The surface of the target that the binder covered was built around one helix and a neighbouring strand, with loops at the margins. The helix presented small and greasy side chains among charged ones of both signs, and the strand left part of its backbone free to pair with a strand from a partner. The target was a DUF2188 domain-containing protein from Actinomycetes, possibly a single domain of it, and the binder was a minibinder of 94 residues. All structures, and all effects on binding described here, were computed by a structure prediction model; none was measured at the bench.

Target sequence: MATSVTHEVWIELCSGGRAFVGQEIATRAEASAIANTWIRIARDEPDGMHETMTGSGIVVRGSAIVAVRVQKEVPRRPLAPPRDGSWL
Starting binder sequence: SPPRYRLMVTPVMRIGPDGRRRALLHILAINEDAEDAEDADPAARADLEIVEVPVEVARRFGLDRPTRLPPSGASLEEVRRLARELAERLEAAA

Folding the sequences together gives this model.
């Protein structure tokens, strides 16, 4: 299986900490979509409390988010091909 | 040739004032031909739908994690229609 680049998405907090909101994301477009969701939370819901459903479960107030970053990573192990969701 | 899109769902857990957790499902278009979602049509960069459901409903649909959905290669109009349809199904299940 050919090694491919994956993406991590994380938020930087005013406390100086960070939290992952996406890991092993196959494409830049998907990672950007995740990042944009958290950017909108930070801008539009400064008092809202949110938690990632795929990360550590850290609870974040929108006003605590100072940055959202997408970072490319080369995986250490081969990844299974991503599976599409099913809704039809 | 026109841009090609597909749907993606980005879930977050919203914690209400009563401390109860609900899944907030952001349904959006991904431009399959762009390296950056911000290069897409501004209308495609916004959420197409946002649906709040109980966490168990999100899990039942397999939408409790960032998920791309078929079909690929759709027009923007098609993914808007599919996003509305998905939102309606989620709301009915909630």

In the starting model, the binder's strand 1 lay across the site. M13 and I15 paired through their backbones with the target's E51 and M49, while M8, T10 and V12 faced the target helix around E30, I34, W38 and I41. R6, R14 and D47 formed salt bridges with the target's D84, E45 and R40. This design was the first incumbent.

## Step 1: R6L and D36N

The substitutions R6L, in strand 1, and D36N, in a loop, were made together, and the pair was predicted to bind worse. R6 had formed a salt bridge with the target's D84; L6 only grazed E30. D36 had lightly touched the target's R28, and N36 had no steady contact. The likelier cause was the lost charge pairing at position 6, which leucine cannot supply, though the pair was not separated. The incumbent stayed.

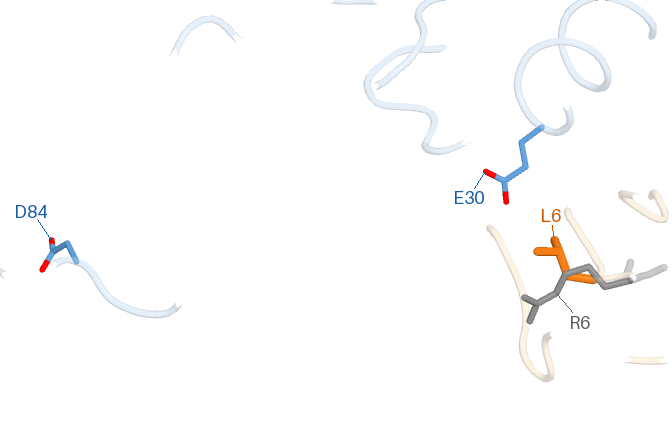
Close-up of R6L, with the old side chain in gray, the new one in orange, and the target's E30 and D84 in blue. These views use one predicted model apiece and draw its polar contacts as dashes; the text follows the consensus of the predictions, so the two can differ.

## Step 2: M8F

M8F, a single substitution in strand 1, came out far ahead in the prediction and became the incumbent. M8 had rested against the target's E30 and I34; F8 kept both and added A33. Elsewhere, R6 gained a salt bridge with E30, and the backbone of D64 a hydrogen bond to T54. The broad, nonpolar ring probably suited this greasy part of the helix better than methionine's chain.

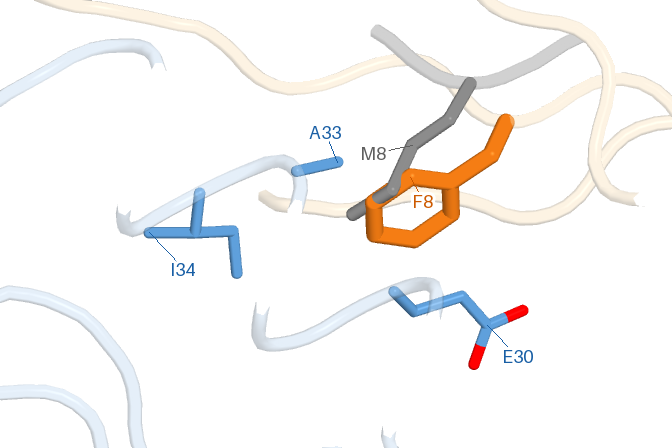
Close-up of M8F, with the target's E30, A33 and I34.

## Step 3: L28R

L28R placed a positive charge in strand 2, and the modelled interface neither improved nor deteriorated appreciably. L28 had sat against the target's A33. The binder's new R28 kept that contact but lay near the target's R40, a like charge. R6 exchanged its partner E30 for D84, and E38 turned from a backbone hydrogen bond with the target's R28 to a salt bridge with it. These shifts may have offset one another. The incumbent was retained.

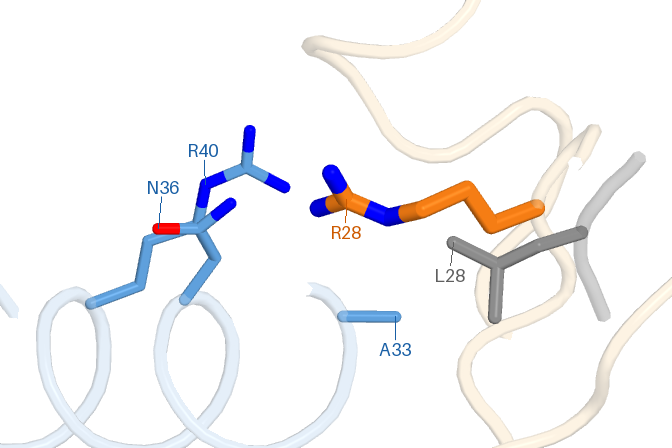
Close-up of L28R, with the target's A33, N36 and R40.

## Step 4: R14F and E38D

With R14F in strand 1 and E38D in a loop, the design was predicted to bind worse. R14 had combined a salt bridge to the target's E45 with contact against H50; F14 kept only H50. At position 38, a backbone hydrogen bond to the target's R28 gave way to a salt bridge between D38 and K72. Since phenylalanine carries no charge, the loss of the E45 pairing plausibly mattered, but the two changes were not tested apart. The incumbent stood.

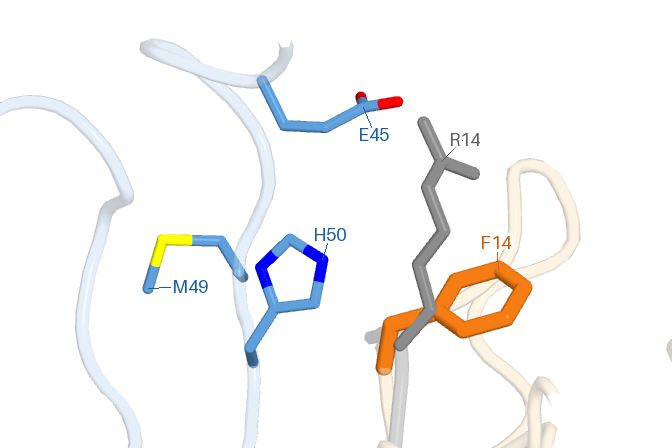
Close-up of R14F, with the target's E45, M49 and H50.

## Step 5: M13I and F61M

M13I, in strand 1, was combined with F61M, in helix 1, and the prediction put the result level with the incumbent, which was kept. I13 preserved the backbone pairing with the target's E51 and contact with its side chain, while trading T54 for M53. F61 had only brushed W87, and M61 lost even that. One nonpolar side chain had replaced another at both positions, which may be why so little changed.

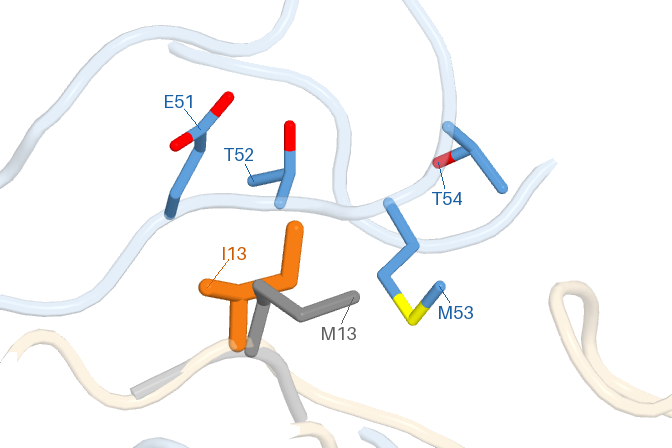
Close-up of M13I, with the target's E51, T52, M53 and T54.

## Step 6: M13R and L82F

M13R was paired with L82F, in helix 2, and again the modelled interface held about even. R13 kept the backbone pairing with E51 and added a salt bridge to it. Position 82 had no steady target contact before or after. Meanwhile F8 lost its contact with I34, and D64 its hydrogen bond to T54, losses that may have cancelled the new charge pairing. The incumbent was not replaced.

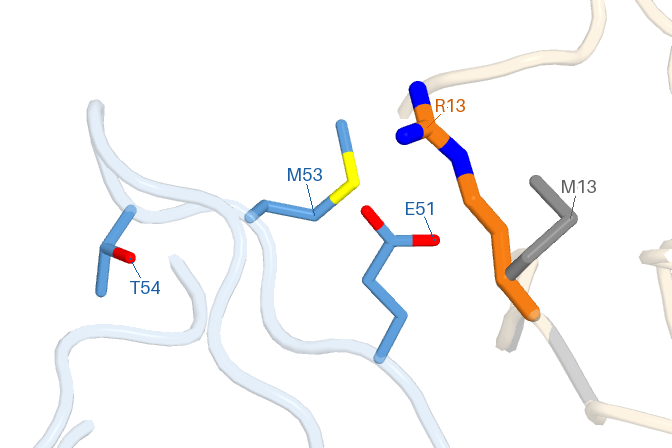
Close-up of M13R, with the target's E51, M53 and T54.

## Step 7: V12L and R68P

V12L, in strand 1, and R68P, in strand 4, together produced no clear change in predicted binding. V12 had touched the target's T37, W38, I41 and H50; L12 held only the last two. P68 lost the salt bridge that R68 had made with E30. P11, M13 and A23 all gained contact with M53, which might have compensated. The incumbent remained.

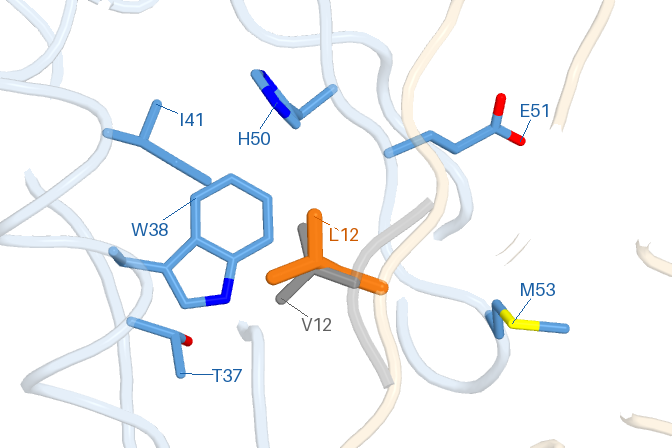
Close-up of V12L, with the target's T37, W38, I41, H50, E51 and M53.

## Step 8: F8L and T67D

F8L, in strand 1, and T67D, in strand 4, came out behind in the prediction. L8 kept contact with the target's E30 but lost A33 and I34, both of which F8 had covered. D67 gained a salt bridge with R83, where T67 had only skimmed D84 and G85. The new charge pairing did not rescue the design, and the smaller side chain at position 8 offers a reasonable explanation. The incumbent was kept.

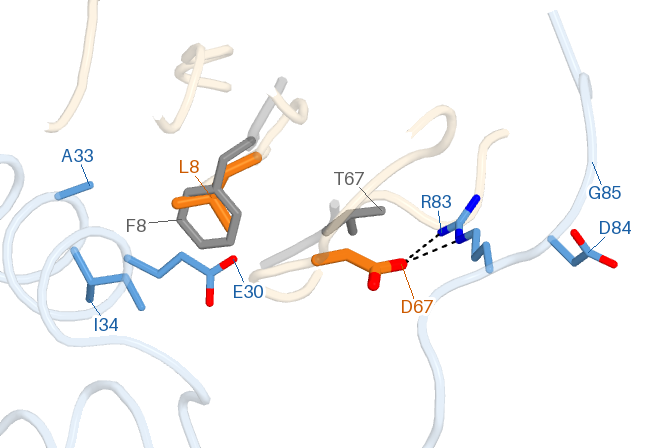
Close-up of F8L and T67D, with the target's E30, A33, I34, R83, D84 and G85.

## Step 9: A37L and L69I

A37L, in a loop, and L69I, in strand 4, left predicted binding essentially unchanged. Both A37 and L37 made only light contact with the target's R28. L69 had rested against W87, whereas I69 touched W87 and G85 weakly. These contacts probably contributed little, and the incumbent went forward as before.

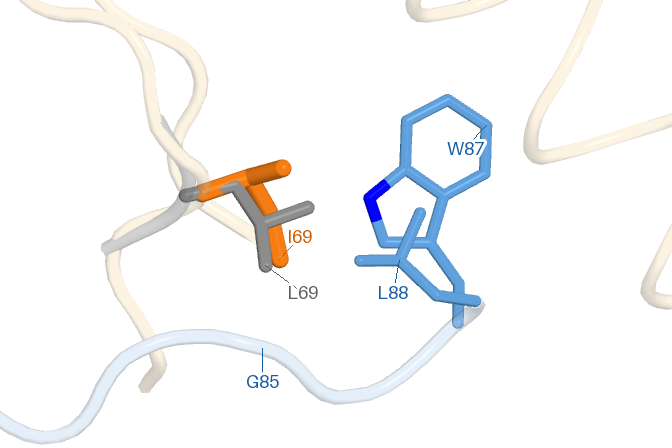
Close-up of L69I, with the target's G85, W87 and L88.

## Step 10: T10S and R65E

T10S, in strand 1, and R65E, in a loop, gave a design on a par with the incumbent, which was retained. S10 rested against the target's I34 and formed a hydrogen bond with T37, both of which T10 had touched only lightly. R65 had lain near R83, a like charge; E65 made a salt bridge with it instead. The contacts do not explain why these apparent gains failed to register.

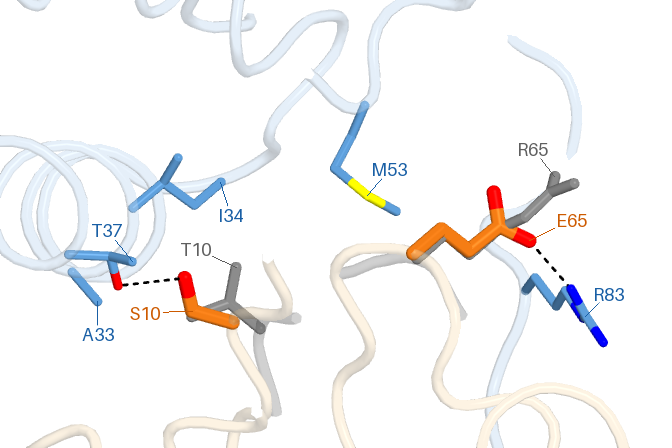
Close-up of T10S and R65E, with the target's A33, I34, T37, M53 and R83.

## Step 11: H26T and L28V

H26T and L28V, both in strand 2, were predicted to bind better together, and the pair was carried into a new incumbent. H26 had leaned on the target's T37; T26 formed a hydrogen bond with R40 instead. V28 preserved the contact with A33. P11, M13 and A23 also gained contact with M53. The polar link to R40 may have helped, but the credit cannot be divided between the two substitutions.

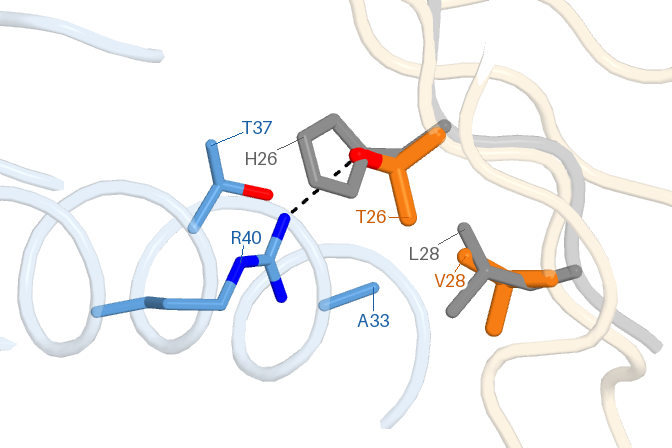
Close-up of H26T and L28V, with the target's A33, T37 and R40.

## Step 12: T26L and D47Q

T26L, in strand 2, and D47Q, in strand 3, made the modelled interface deteriorate. L26 recovered contact with T37 but lost the hydrogen bond to the target's R40. D47 had paired with R40 by charge and hydrogen-bonded to N36; Q47 kept only a hydrogen bond to R40. Both changes weakened polar or charged links to this arginine, a plausible reason for the decline. The incumbent was unchanged.

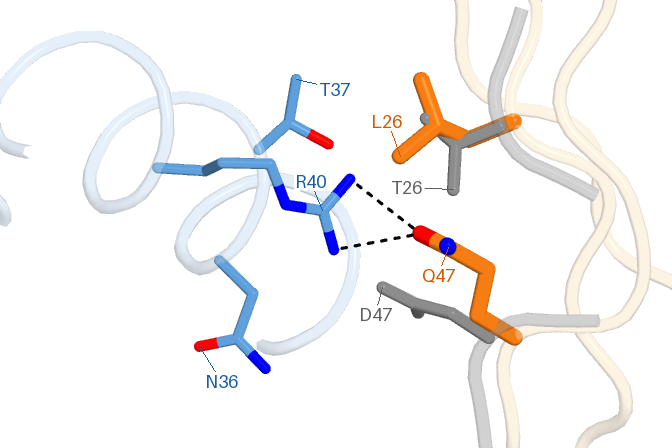
Close-up of T26L and D47Q, with the target's N36, T37 and R40.

## Step 13: V12F and E35F

V12F, in strand 1, and E35F, in a loop, fell far behind in the prediction, so the incumbent stayed. F12 lost contact with the target's W38 while holding T37, I41 and H50. F35 still touched T27 but no longer made backbone hydrogen bonds with R28 and A29. R6 also lost its salt bridge with E30. The bulk of phenylalanine may have disturbed either site; the pair does not show which.

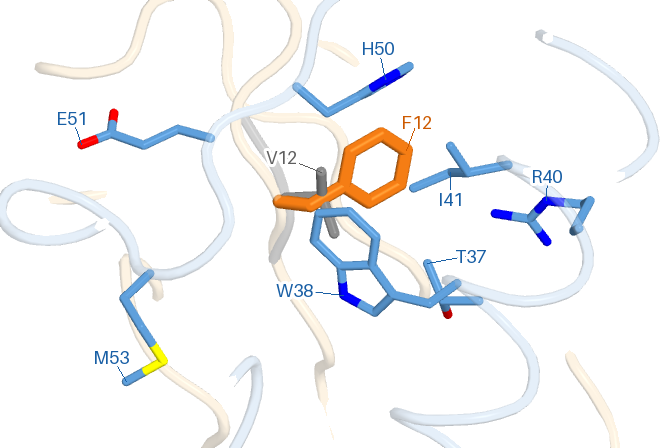
Close-up of V12F, with the target's T37, W38, R40, I41, H50, E51 and M53.

## Step 14: E35K and R45V

E35K, in a loop, and R45V, in strand 3, came out roughly equal to the incumbent, which was kept. K35 retained the contact with T27 and the backbone hydrogen bonds with the target's R28 and A29, and it removed a like charge near E30. V45 gave up S32 and N36, kept A33 and gained A29. R6 lost its salt bridge with E30, which may have offset the relief at position 35.

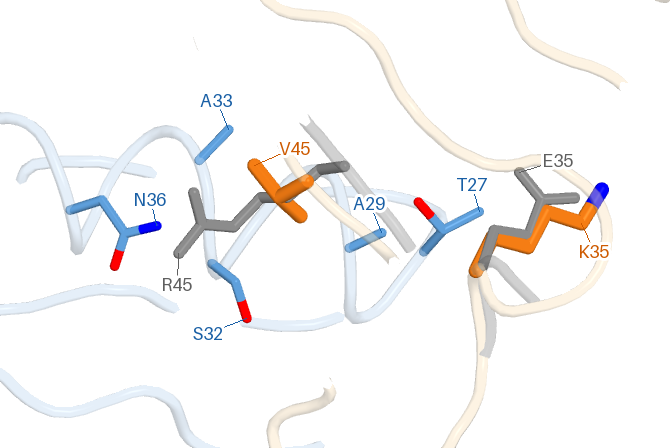
Close-up of E35K and R45V, with the target's T27, A29, S32, A33 and N36.

## Step 15: V55P

V55P, a lone substitution in helix 1, had no appreciable effect on predicted binding. V55 had rested against the target's M53, and P55 made only a faint contact there. The interface evidently did not depend much on this side chain in the model. The incumbent was left as it was.

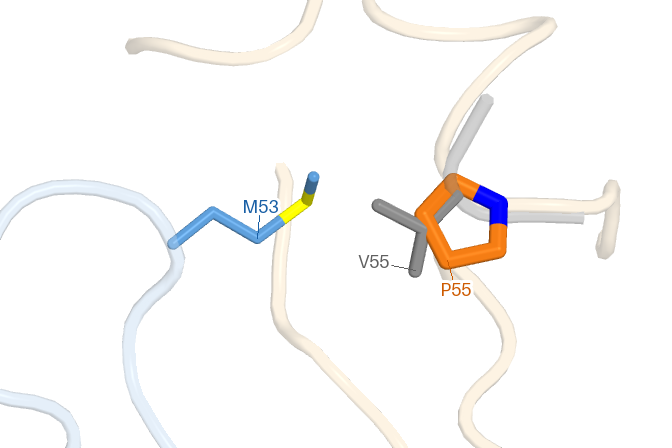
Close-up of V55P, with the target's M53.

## Step 16: T10V and M13N

T10V and M13N, both in strand 1, improved the modelled interface together and entered the incumbent. T10 had met only I34; V10 reached A33, I34 and T37. N13 kept the backbone pairing with the target's E51 and added a hydrogen bond to it, though it lost M53, as did P11, A23 and V55. Valine's nonpolar side chain probably suited the helix, but its share cannot be separated from asparagine's.

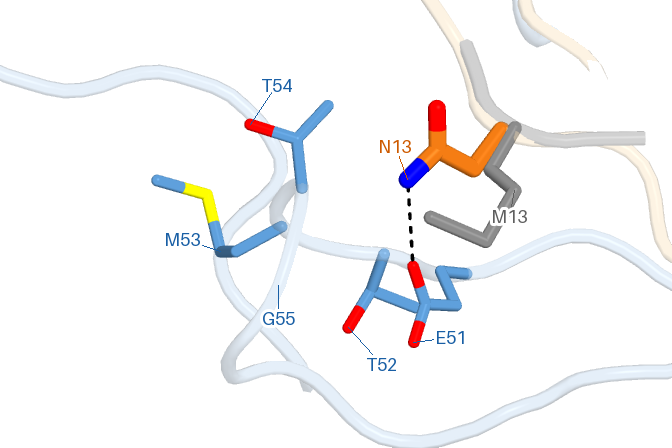
Close-up of M13N, with the target's E51, T52, M53, T54 and G55.

## Step 17: F8N and T26L

F8N, in strand 1, and T26L, in strand 2, were predicted to bind worse. N8 formed a hydrogen bond with the target's E30 but lost A33 and I34. L26 touched A33, T37 and R40 only lightly, without T26's hydrogen bond to R40. A polar side chain in place of the ring probably suited the greasy helix surface poorly, although position 26 had changed too. The incumbent was not displaced.

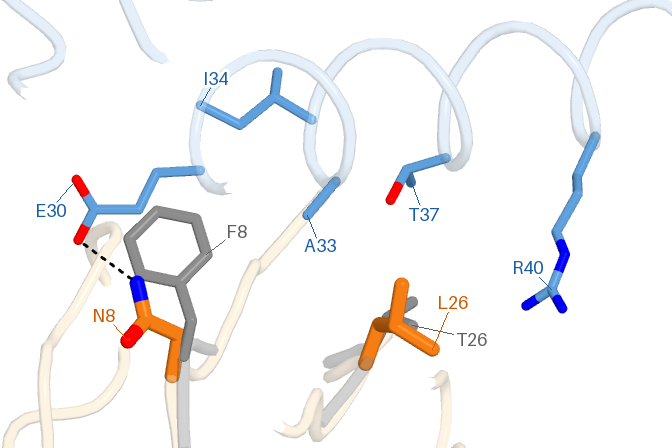
Close-up of F8N and T26L, with the target's E30, A33, I34, T37 and R40.

## The final design

The incumbent from step 16 was the best design overall and was predicted to bind far better than the start. It carried M8F, T10V, M13N, H26T and L28V.

Final binder sequence: SPPRYRLFVVPVNRIGPDGRRRALLTIVAINEDAEDAEDADPAARADLEIVEVPVEVARRFGLDRPTRLPPSGASLEEVRRLARELAERLEAAA

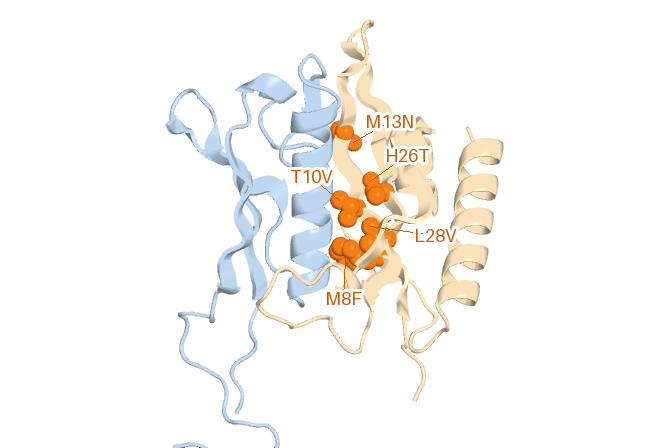
The whole final complex, with the target in pale blue, the binder in pale orange, and the side chains that differ from the start as orange spheres.

## What this target wants from a binder

The clearest preference in the predictions was for an aromatic, nonpolar side chain at position 8, against the target's E30, A33 and I34. Phenylalanine far surpassed methionine on its own, while leucine and asparagine fared worse, each alongside another change. Valine served well at position 10, though its benefit came jointly with N13. At position 12 valine was kept; leucine was tolerated, but phenylalanine appeared in the weakest pair and is best avoided.

Position 13 accepted several kinds of side chain while its backbone pairing with E51 persisted, with asparagine present in the best design. The predictions also favored keeping positive charge at positions 6 and 14, facing the target's acidic residues, and negative charge at 47, facing R40, although each was tested only in combination. Threonine at 26, able to hydrogen-bond with R40, looked preferable to leucine, which was in a losing pair twice. A small nonpolar residue at 28 suited A33, but arginine there cost little.

At the margins, positions 55, 65 and 69 tolerated change, so the predictions favor spending effort on the helix-facing strand first. What they advise against is losing the ring at 8, crowding position 12, or giving up the charged partners of E45 and R40.